Client: A cysteine sits beside a proline on this face of Ascaris suum major sperm protein, isoform alpha. How does my nanobody meet it?

The target sequence is: AQSVPPGDINTQPSQKIVFNAPYDDKHTYHIKITNAGGRRIGWAIKTTNMRRLSVDPPCGVLDPKEKVLMAVSCDTFNAATEDLNNDRITIEWTNTPDGAAKQFRREWFQGDGMVRRKNLPIEYNL

The starting nanobody is: QVQLVESGGGLAKPGGSLRLSCVATGTIFRILIRGWYRQAPGKDRELVAEITSGGTINYADSVKGRFTISRDDAKNAVYLQMSDLKSEDTAVYYCNIIYWERKPGYYEPGDYWGQGTRVTVSS

The two are predicted to dock like this:
């Protein structure tokens, strides 16, 4: 049967993630992800940069109105020599199957159900 | 093609101890979360313990203070030291990992589950 489309999420920040110089120490900021829809969702992060960026947790399950605070960290790096222009985090989410336990499964994203995505670019202030 | 091999289950008396082991093999870029879940007959699978690559540990309330999760990054392994076992700990215990899977142009989390190892605590 056709899946019901997943509802919205809200994020804080809503548009981008900003790190501030100097980059000689680890930086950690938090993104609050809220399930603004009416159904339980599974969510996961896609990232383009694993060298200096990390997220915790990288995936999970959120009931309606439930929130998670995801740490996004940037390791030290040389801002003068590294490419700063192509980093982003993508949040993807989908409805969980009826009756599924509250534990992340990649298989939820691999069927015919709709998956929604939100991009949060990373900006590095110098 | 990740494979998880669980071991260490078996029969224990109340108050006894068991140590579960789980080794992940196959092509894995990076493990992010290692966990143990359990399922007793007629019940839903529930989280027992998990440990992240950053060292954050979470336990179910029912096992806190009695069970200890640990990891060995070199072996892609996770362990569960179970002490002061109780009859309600009887279940099949499943190893679970969340790992970064490399895709063309990006990385995303995948999950894999072991086949389970049975723990029986009989009075």
């Amino acid at each position: 049967a056709q899946s019901v489309p997943p509802g919205d999420i809200n994020t804080q920040p809503s548009q981008k993630i900003v790190f501030n110089a100097p980059y000689d120490d680890k930086h950690t900021y938090h993104i609050k992800i809220t399930n603004a829809g009416g159904r339980r969702i599974g969510w996961a992060i896609k990232t383009t940069n694993m060298r200096r960026l990390s997220v915790d947790p990288p995936c999970g399950v959120l009931d309606p109105k439930e929130k998670v605070l995801m740490a996004v960290s940037c390791d030290t790096f040389n801002a003068a020599t590294e490419d700063l222009n192509n980093d982003r985090i993508t949040i993807e989410w989908t409805n969980t199957p009826d009756g599924a336990a509250k534990q992340f499964r990649r298989e939820w994203f691999q069927g015919d159900g709709m998956v929604r995505r939100k991009n949060l670019p990373i900006e590095y202030n110098l | 093609q990740v494979q998880l091999v669980e071991s260490g289950g078996g029969l224990a008396k109340p108050g006894g101890s068991l140590r579960l082991s789980c080794v992940a093999t196959g092509t894995i870029f990076r493990i992010l979360i290692r966990g143990w879940y359990r399922q007793a007959p007629g019940k839903d699978r529930e989280l027992v313990a998990e440990i992240t690559s950053g060292g954050t540990i979470n336990y179910a309330d029912s096992v806190k203070g009695r069970f200890t999760i640990s990891r060995d990054d070199a072996k892609n392994a996770v362990y569960l030291q179970m002490s002061d076992l109780k009859s309600e700990d009887t279940a099949v215990y499943y190893c679970n990992i969340i790992y970064w899977e490399r895709k063309p142009g990006y990385y995303e989390p995948g999950d894999y589950w072991g086949q389970g190892t049975r723990v029986t605590v009989s009075s």

Consultant: All structures and binding effects here are predicted by computation, not measured at the bench. Binder I98 and P109, in CDR3, touch that cysteine, target C59, while CDR1 covers target P58 and M50. Binder Y107 pairs its backbone with target T47, and binder E108 and D111 form salt bridges with target R106 and R105, respectively.

Client: What happens with G110->A and D111->S together in CDR3?

Consultant: The pair is predicted to weaken binding. Binder D111 paired with target R105 and hydrogen-bonded to the backbone of R106, which binder G110 grazed. Neither replacement keeps a steady contact. Losing the acid may matter, but so may restricting the flexible glycine backbone; this variant cannot separate them.

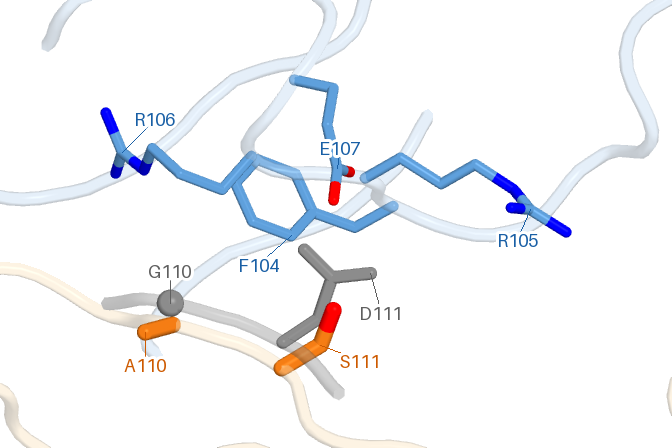
G110->A and D111->S near target R105 and R106, with old side chains gray, new ones orange and target residues blue. Each close-up shows one of several predicted models, with close polar atoms joined by dashes; only those that persist from model to model count as bonds in the text.

Client: And I98->Q, earlier in that loop?

Consultant: The predicted effect is strongly negative. The isoleucine rested against target C59, whereas the glutamine variant has no reliable bound arrangement. A polar amide plausibly suits this nonpolar spot poorly.

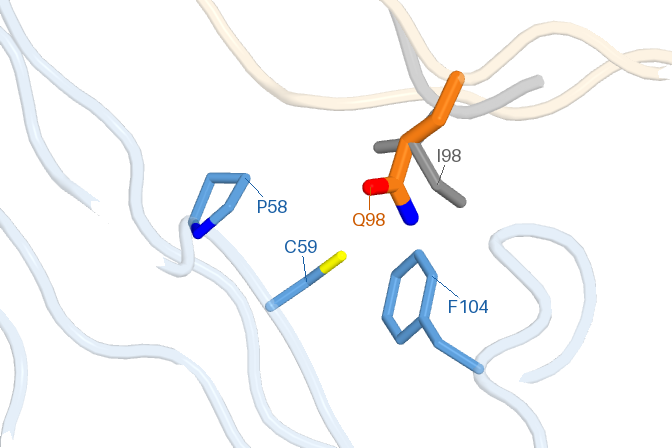
I98->Q beside target P58, C59 and F104.

Client: What about D111->Y?

Consultant: It is predicted to weaken binding greatly. Tyrosine cannot reproduce the aspartate's salt bridge to target R105, and its ring may be too bulky here. That is an inference, because the nanobody can no longer be placed with confidence.

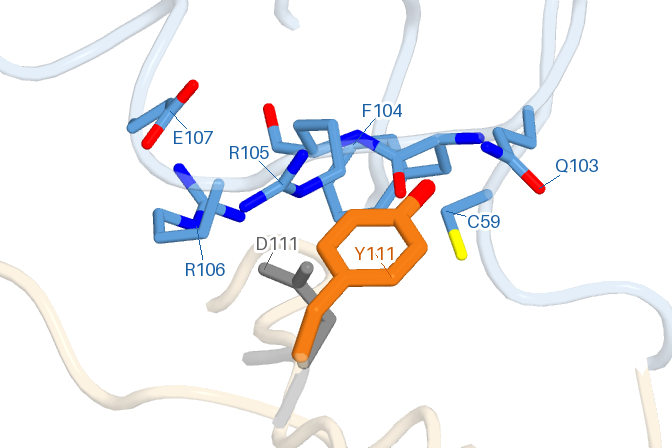
D111->Y, laid onto the parent's pose, near target R105 and R106.

Client: How does E108->W, also in CDR3, fare?

Consultant: It has a large negative predicted effect. Tryptophan keeps touching target K46 and R106 and reaches target A44 and F109, but gives up the salt bridge to R106. Binder E101 takes over that pairing, while binder K103 comes near the same positive arginine and D111 stops resting on target R105. The big ring seems to disturb the loop more than its added contacts repay.

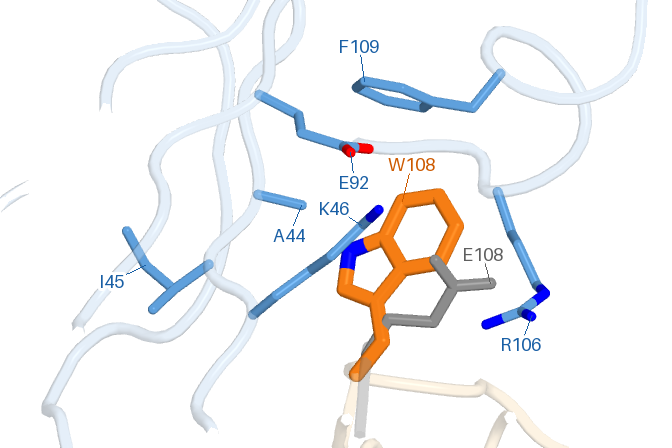
E108->W among target A44, K46, R106 and F109.

Client: What does P109->L do next door?

Consultant: This mutation is predicted to strengthen binding, and it enters the parent sequence. Leucine keeps proline's contacts with target P58 and C59 and the backbone hydrogen bond to R106, while trading target A44 for F104. Binder E108 packs less on R106 but gains a salt bridge to target K46. A longer hydrophobic side chain may fill this patch better, and a freer backbone may help its neighbor settle.

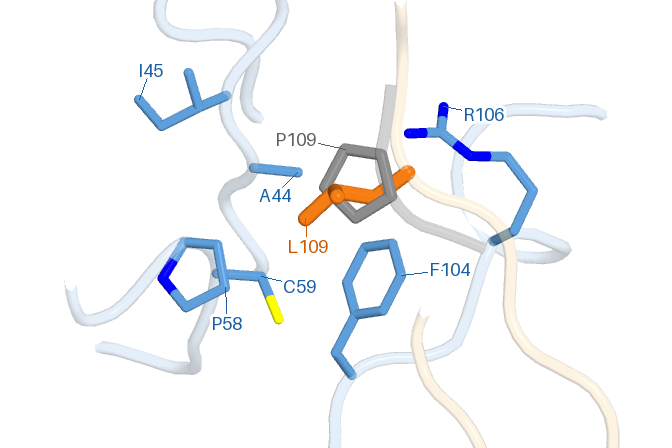
P109->L with target A44, P58, C59 and F104.

Client: Suppose CDR3 takes Y106->E and D111->S together?

Consultant: The predicted effect is positive, and both carry forward. Where tyrosine simply leaned on target K46, glutamate forms salt bridges with K46 and R88. Serine gives up the pairing with target R105 and sits against R106, while binder W113 gains a hydrogen bond to target E107. An acid suits the basic patch chemically, but neither mutation alone can claim the gain.

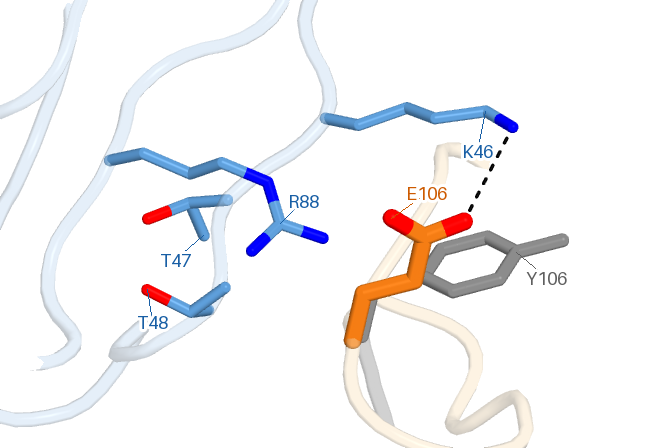
Y106->E near target K46 and R88.

Client: Over in CDR1, what about L32->R?

Consultant: Binding is predicted to weaken. Arginine still touches target P58 and adds a salt bridge to D56 and a hydrogen bond to the V55 backbone. However, binder Y37 loses its hydrogen bond to target Q103, W100 leaves target T47, and L109 leaves target A44. Attractive local contacts may come at the expense of the wider fit.

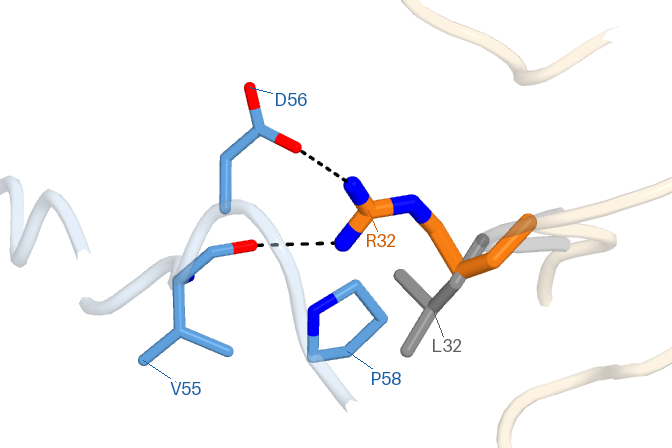
L32->R beside target V55, D56 and P58.

Client: And T52->V in CDR2, with S111->T in CDR3?

Consultant: Predicted binding is about the same, so the parent sequence stays. Valine, like the threonine before it, only brushes target D56, now grazing P58 too. Binder T111 rests on target R106 as serine did. Both swaps roughly preserve size, which may explain the tolerance.

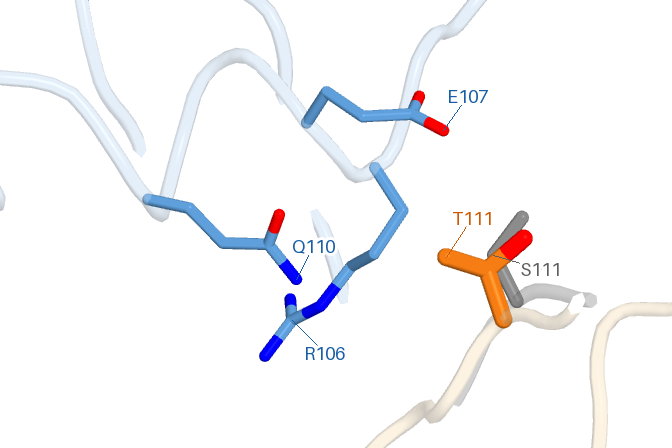
S111->T near target R106 and E107.

Client: What if L109->P restores the proline?

Consultant: That is predicted to weaken binding sharply. Proline keeps target A44 and the backbone hydrogen bond to R106 but loses P58 and C59. Binder E108 also loses its salt bridge to R106, and framework Y37 and W113 loosen their hold on target Q103 and R105. The swap favors leucine in both directions, suggesting that it helps seat the surrounding interface.

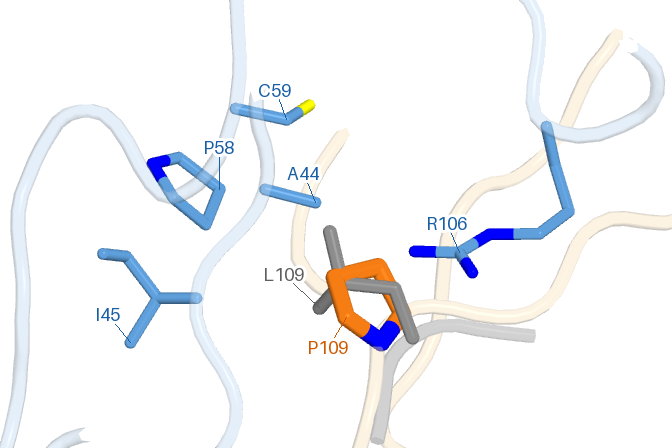
L109->P with target A44, P58, C59 and R106.

Client: How about L32->M?

Consultant: Its predicted effect is negative. Methionine lies against target P58 just as leucine did. Elsewhere, binder L109 loses target A44 and binder I98 gains target F104. These small shifts do not clearly explain the decline.

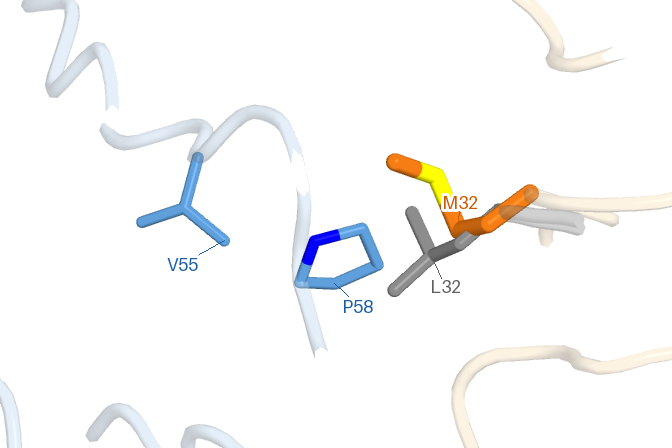
L32->M beside target V55 and P58.

Client: What comes of S111->R?

Consultant: Much weaker binding is predicted. Arginine leaves serine's place against target R106 and hydrogen-bonds to the F104 backbone. Binder F29 loses target M50, L109 loses target A44, and Y37 loses its hydrogen bond to target Q103. A long positive side chain probably fits badly near the target's arginines; like the tyrosine result, this argues against bulk here.

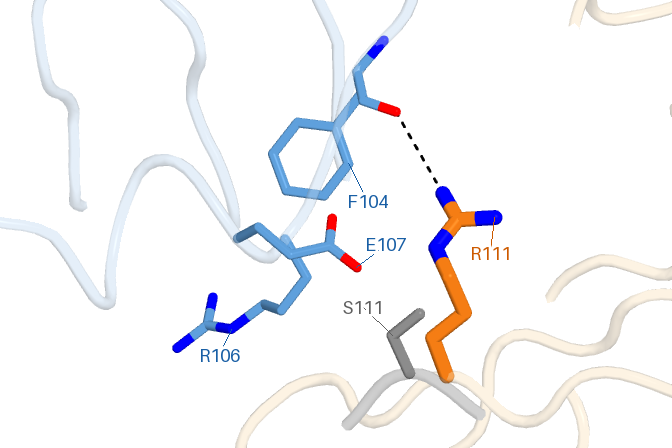
S111->R near target F104, R106 and E107.

Client: And removing a side chain with E108->G?

Consultant: The predicted effect is neutral, and the parent sequence keeps glutamate. Glycine only skims target I45 and K46, abandoning the salt bridges to K46 and R106. It also removes a negative charge near target E92. That repulsion, plus the cost of stripping water from charged groups, may offset what the bridges offer.

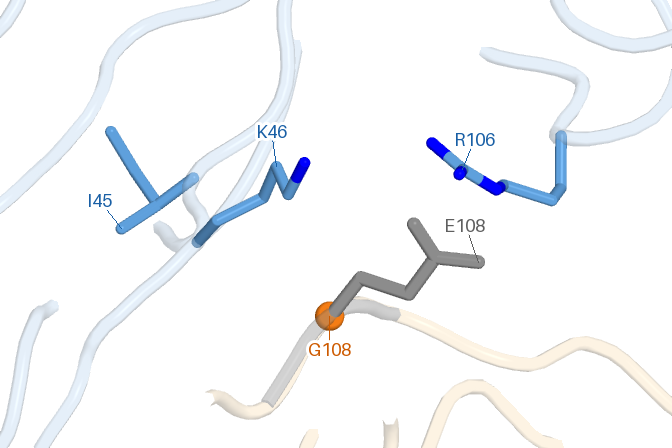
E108->G beside target I45, K46 and R106.

Client: What about Y107->F with E108->S?

Consultant: Together they leave predicted binding essentially unchanged, and neither is kept. Phenylalanine loses target T48 but preserves the backbone hydrogen bond with T47 and the packing against M50. Serine touches target K46 without any salt bridge. Both the tyrosine hydroxyl and the acid appear dispensable.

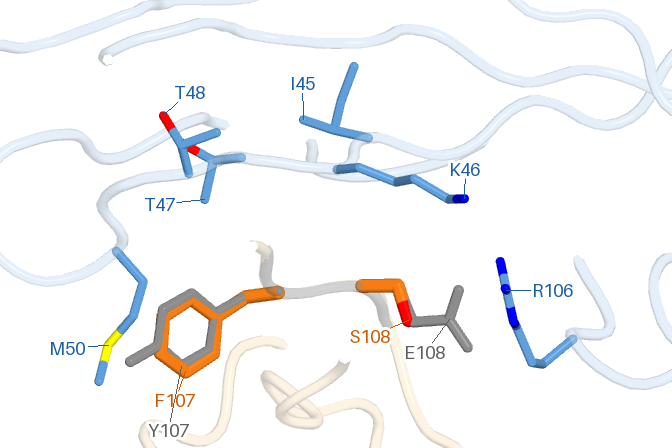
Y107->F and E108->S along target K46, T47, T48 and M50.

Client: How do F29->L in CDR1 and G54->K in CDR2 fare?

Consultant: They are predicted to strengthen binding, and both join the parent sequence. Leucine makes less contact with target M50 than phenylalanine did, while binder R30 settles against that methionine. Lysine lies against target D56, which glycine hardly reached. Their opposite charges may help, although no salt bridge appears, and the credit belongs to the pair of mutations.

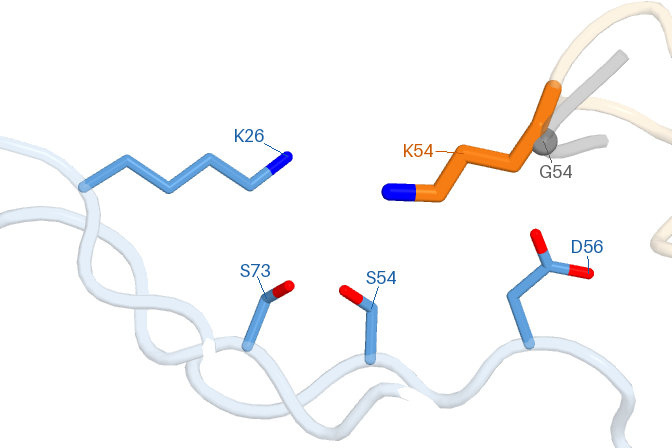
G54->K near target D56, K26 and S73.

Client: Back in CDR3, what does Y107->N do?

Consultant: The effect on binding is predicted to be negative. Asparagine keeps the backbone hydrogen bond with target T47 and still touches M50, but no longer packs against T47 or T48. Binder R30 leaves M50, and E108 loses its bridge to target K46. Since phenylalanine is tolerated, the aromatic ring is probably what matters.

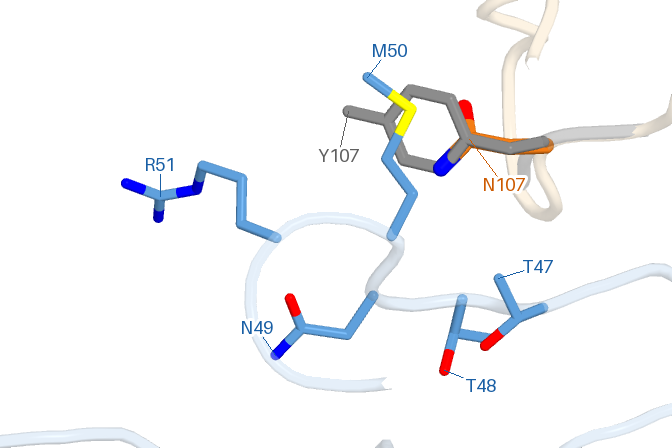
Y107->N beside target T47, T48 and M50.

Client: And I98->T?

Consultant: This variant is predicted to weaken binding. In the current parent sequence, isoleucine only grazes target F104; threonine makes no lasting contact, and binder E50 loses its hydrogen bond to target Q103. With glutamine also unfavorable, a hydrophobic residue here may support the binding surface even when it touches little of the target.

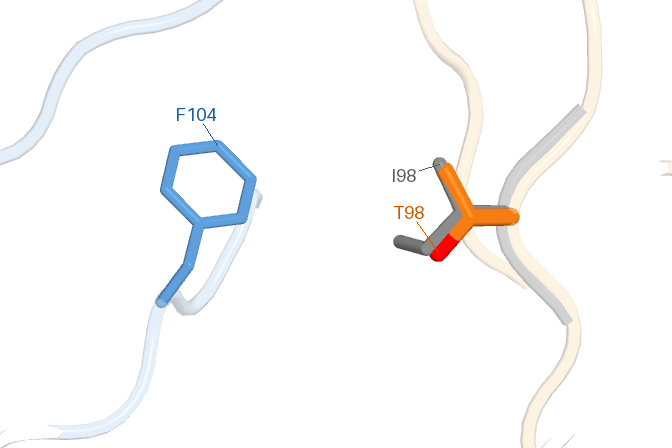
I98->T near target F104.

Client: What about shortening an acid with E106->D?

Consultant: No real change in binding is predicted, so glutamate stays. Aspartate keeps the salt bridges to target K46 and R88, with its packing shifting from K46 to T48. Those long, flexible basic side chains can apparently meet either acid.

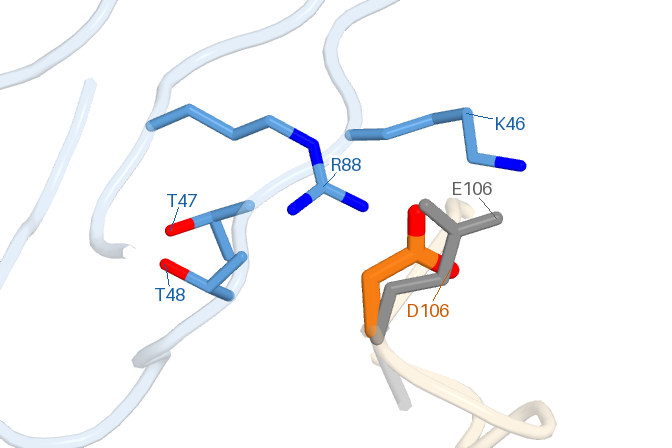
E106->D with target K46, T48 and R88.

Client: And R30->K in CDR1, with E106->Y?

Consultant: The predicted effect is roughly neutral, and the parent sequence stands. Lysine loses arginine's hydrogen bond to the backbone of target M50 and scarcely touches that residue. Tyrosine rests on target K46 without the bridges to K46 and R88, and binder E108 loses its K46 bridge too. The contacts do not explain why this costs so little, but it cautions against treating the acid at binder position 106 as essential.

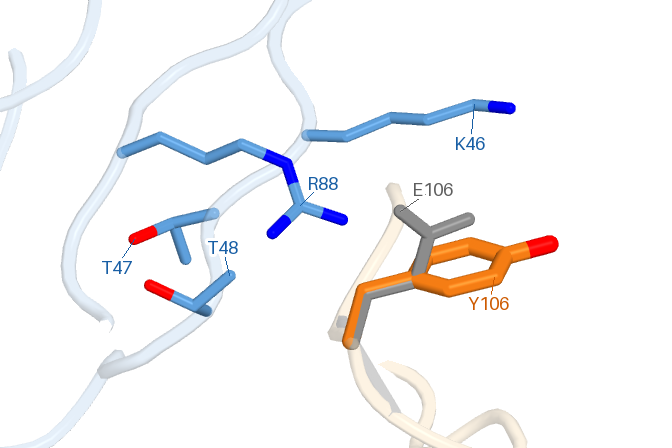
E106->Y near target K46 and R88.

Client: Which design comes out best overall?

Consultant: The one carrying F29->L, G54->K, Y106->E, P109->L and D111->S. It is predicted to bind far more strongly than the start, with a confidently modelled interface.

Its sequence is: QVQLVESGGGLAKPGGSLRLSCVATGTILRILIRGWYRQAPGKDRELVAEITSKGTINYADSVKGRFTISRDDAKNAVYLQMSDLKSEDTAVYYCNIIYWERKPGEYELGSYWGQGTRVTVSS

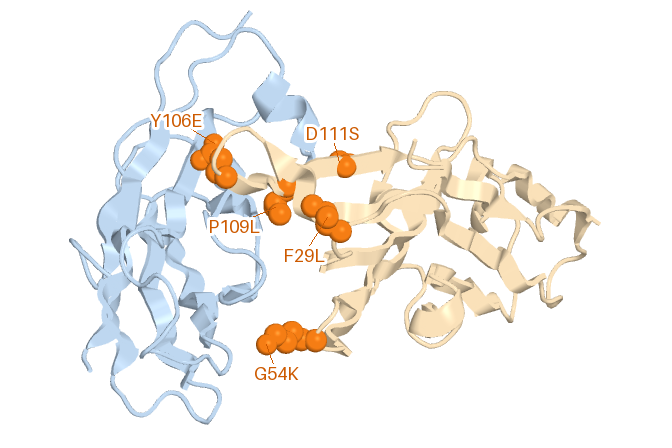
The whole final complex, with the target pale blue, the binder pale orange and side chains that differ from the start as orange spheres.

Client: So what does this target want from a binder?

Consultant: The predictions favor a hydrophobic CDR3 center: leucine at 109 against target P58 and C59, isoleucine at 98, and an aromatic ring at 107, whose backbone pairs with target T47. In CDR1, leucine at 32 suits target P58 better than arginine or methionine. Binder W100 covers target T47 and M50, Y37 and E50 hydrogen-bond to target Q103, and W113 meets target R105 and E107, though no mutation tests those directly.

Charge pairs appear more negotiable. Binder position 106 accepts either acid, or tyrosine alongside K30, and 108 can shrink. Binder L29 and K54 are favored as a pair, and 111 does best with a small polar side chain. The predictions argue against bulk at 108 or 111, polar residues at 98, asparagine at 107, proline at 109, and new contacts that unsettle the existing fit.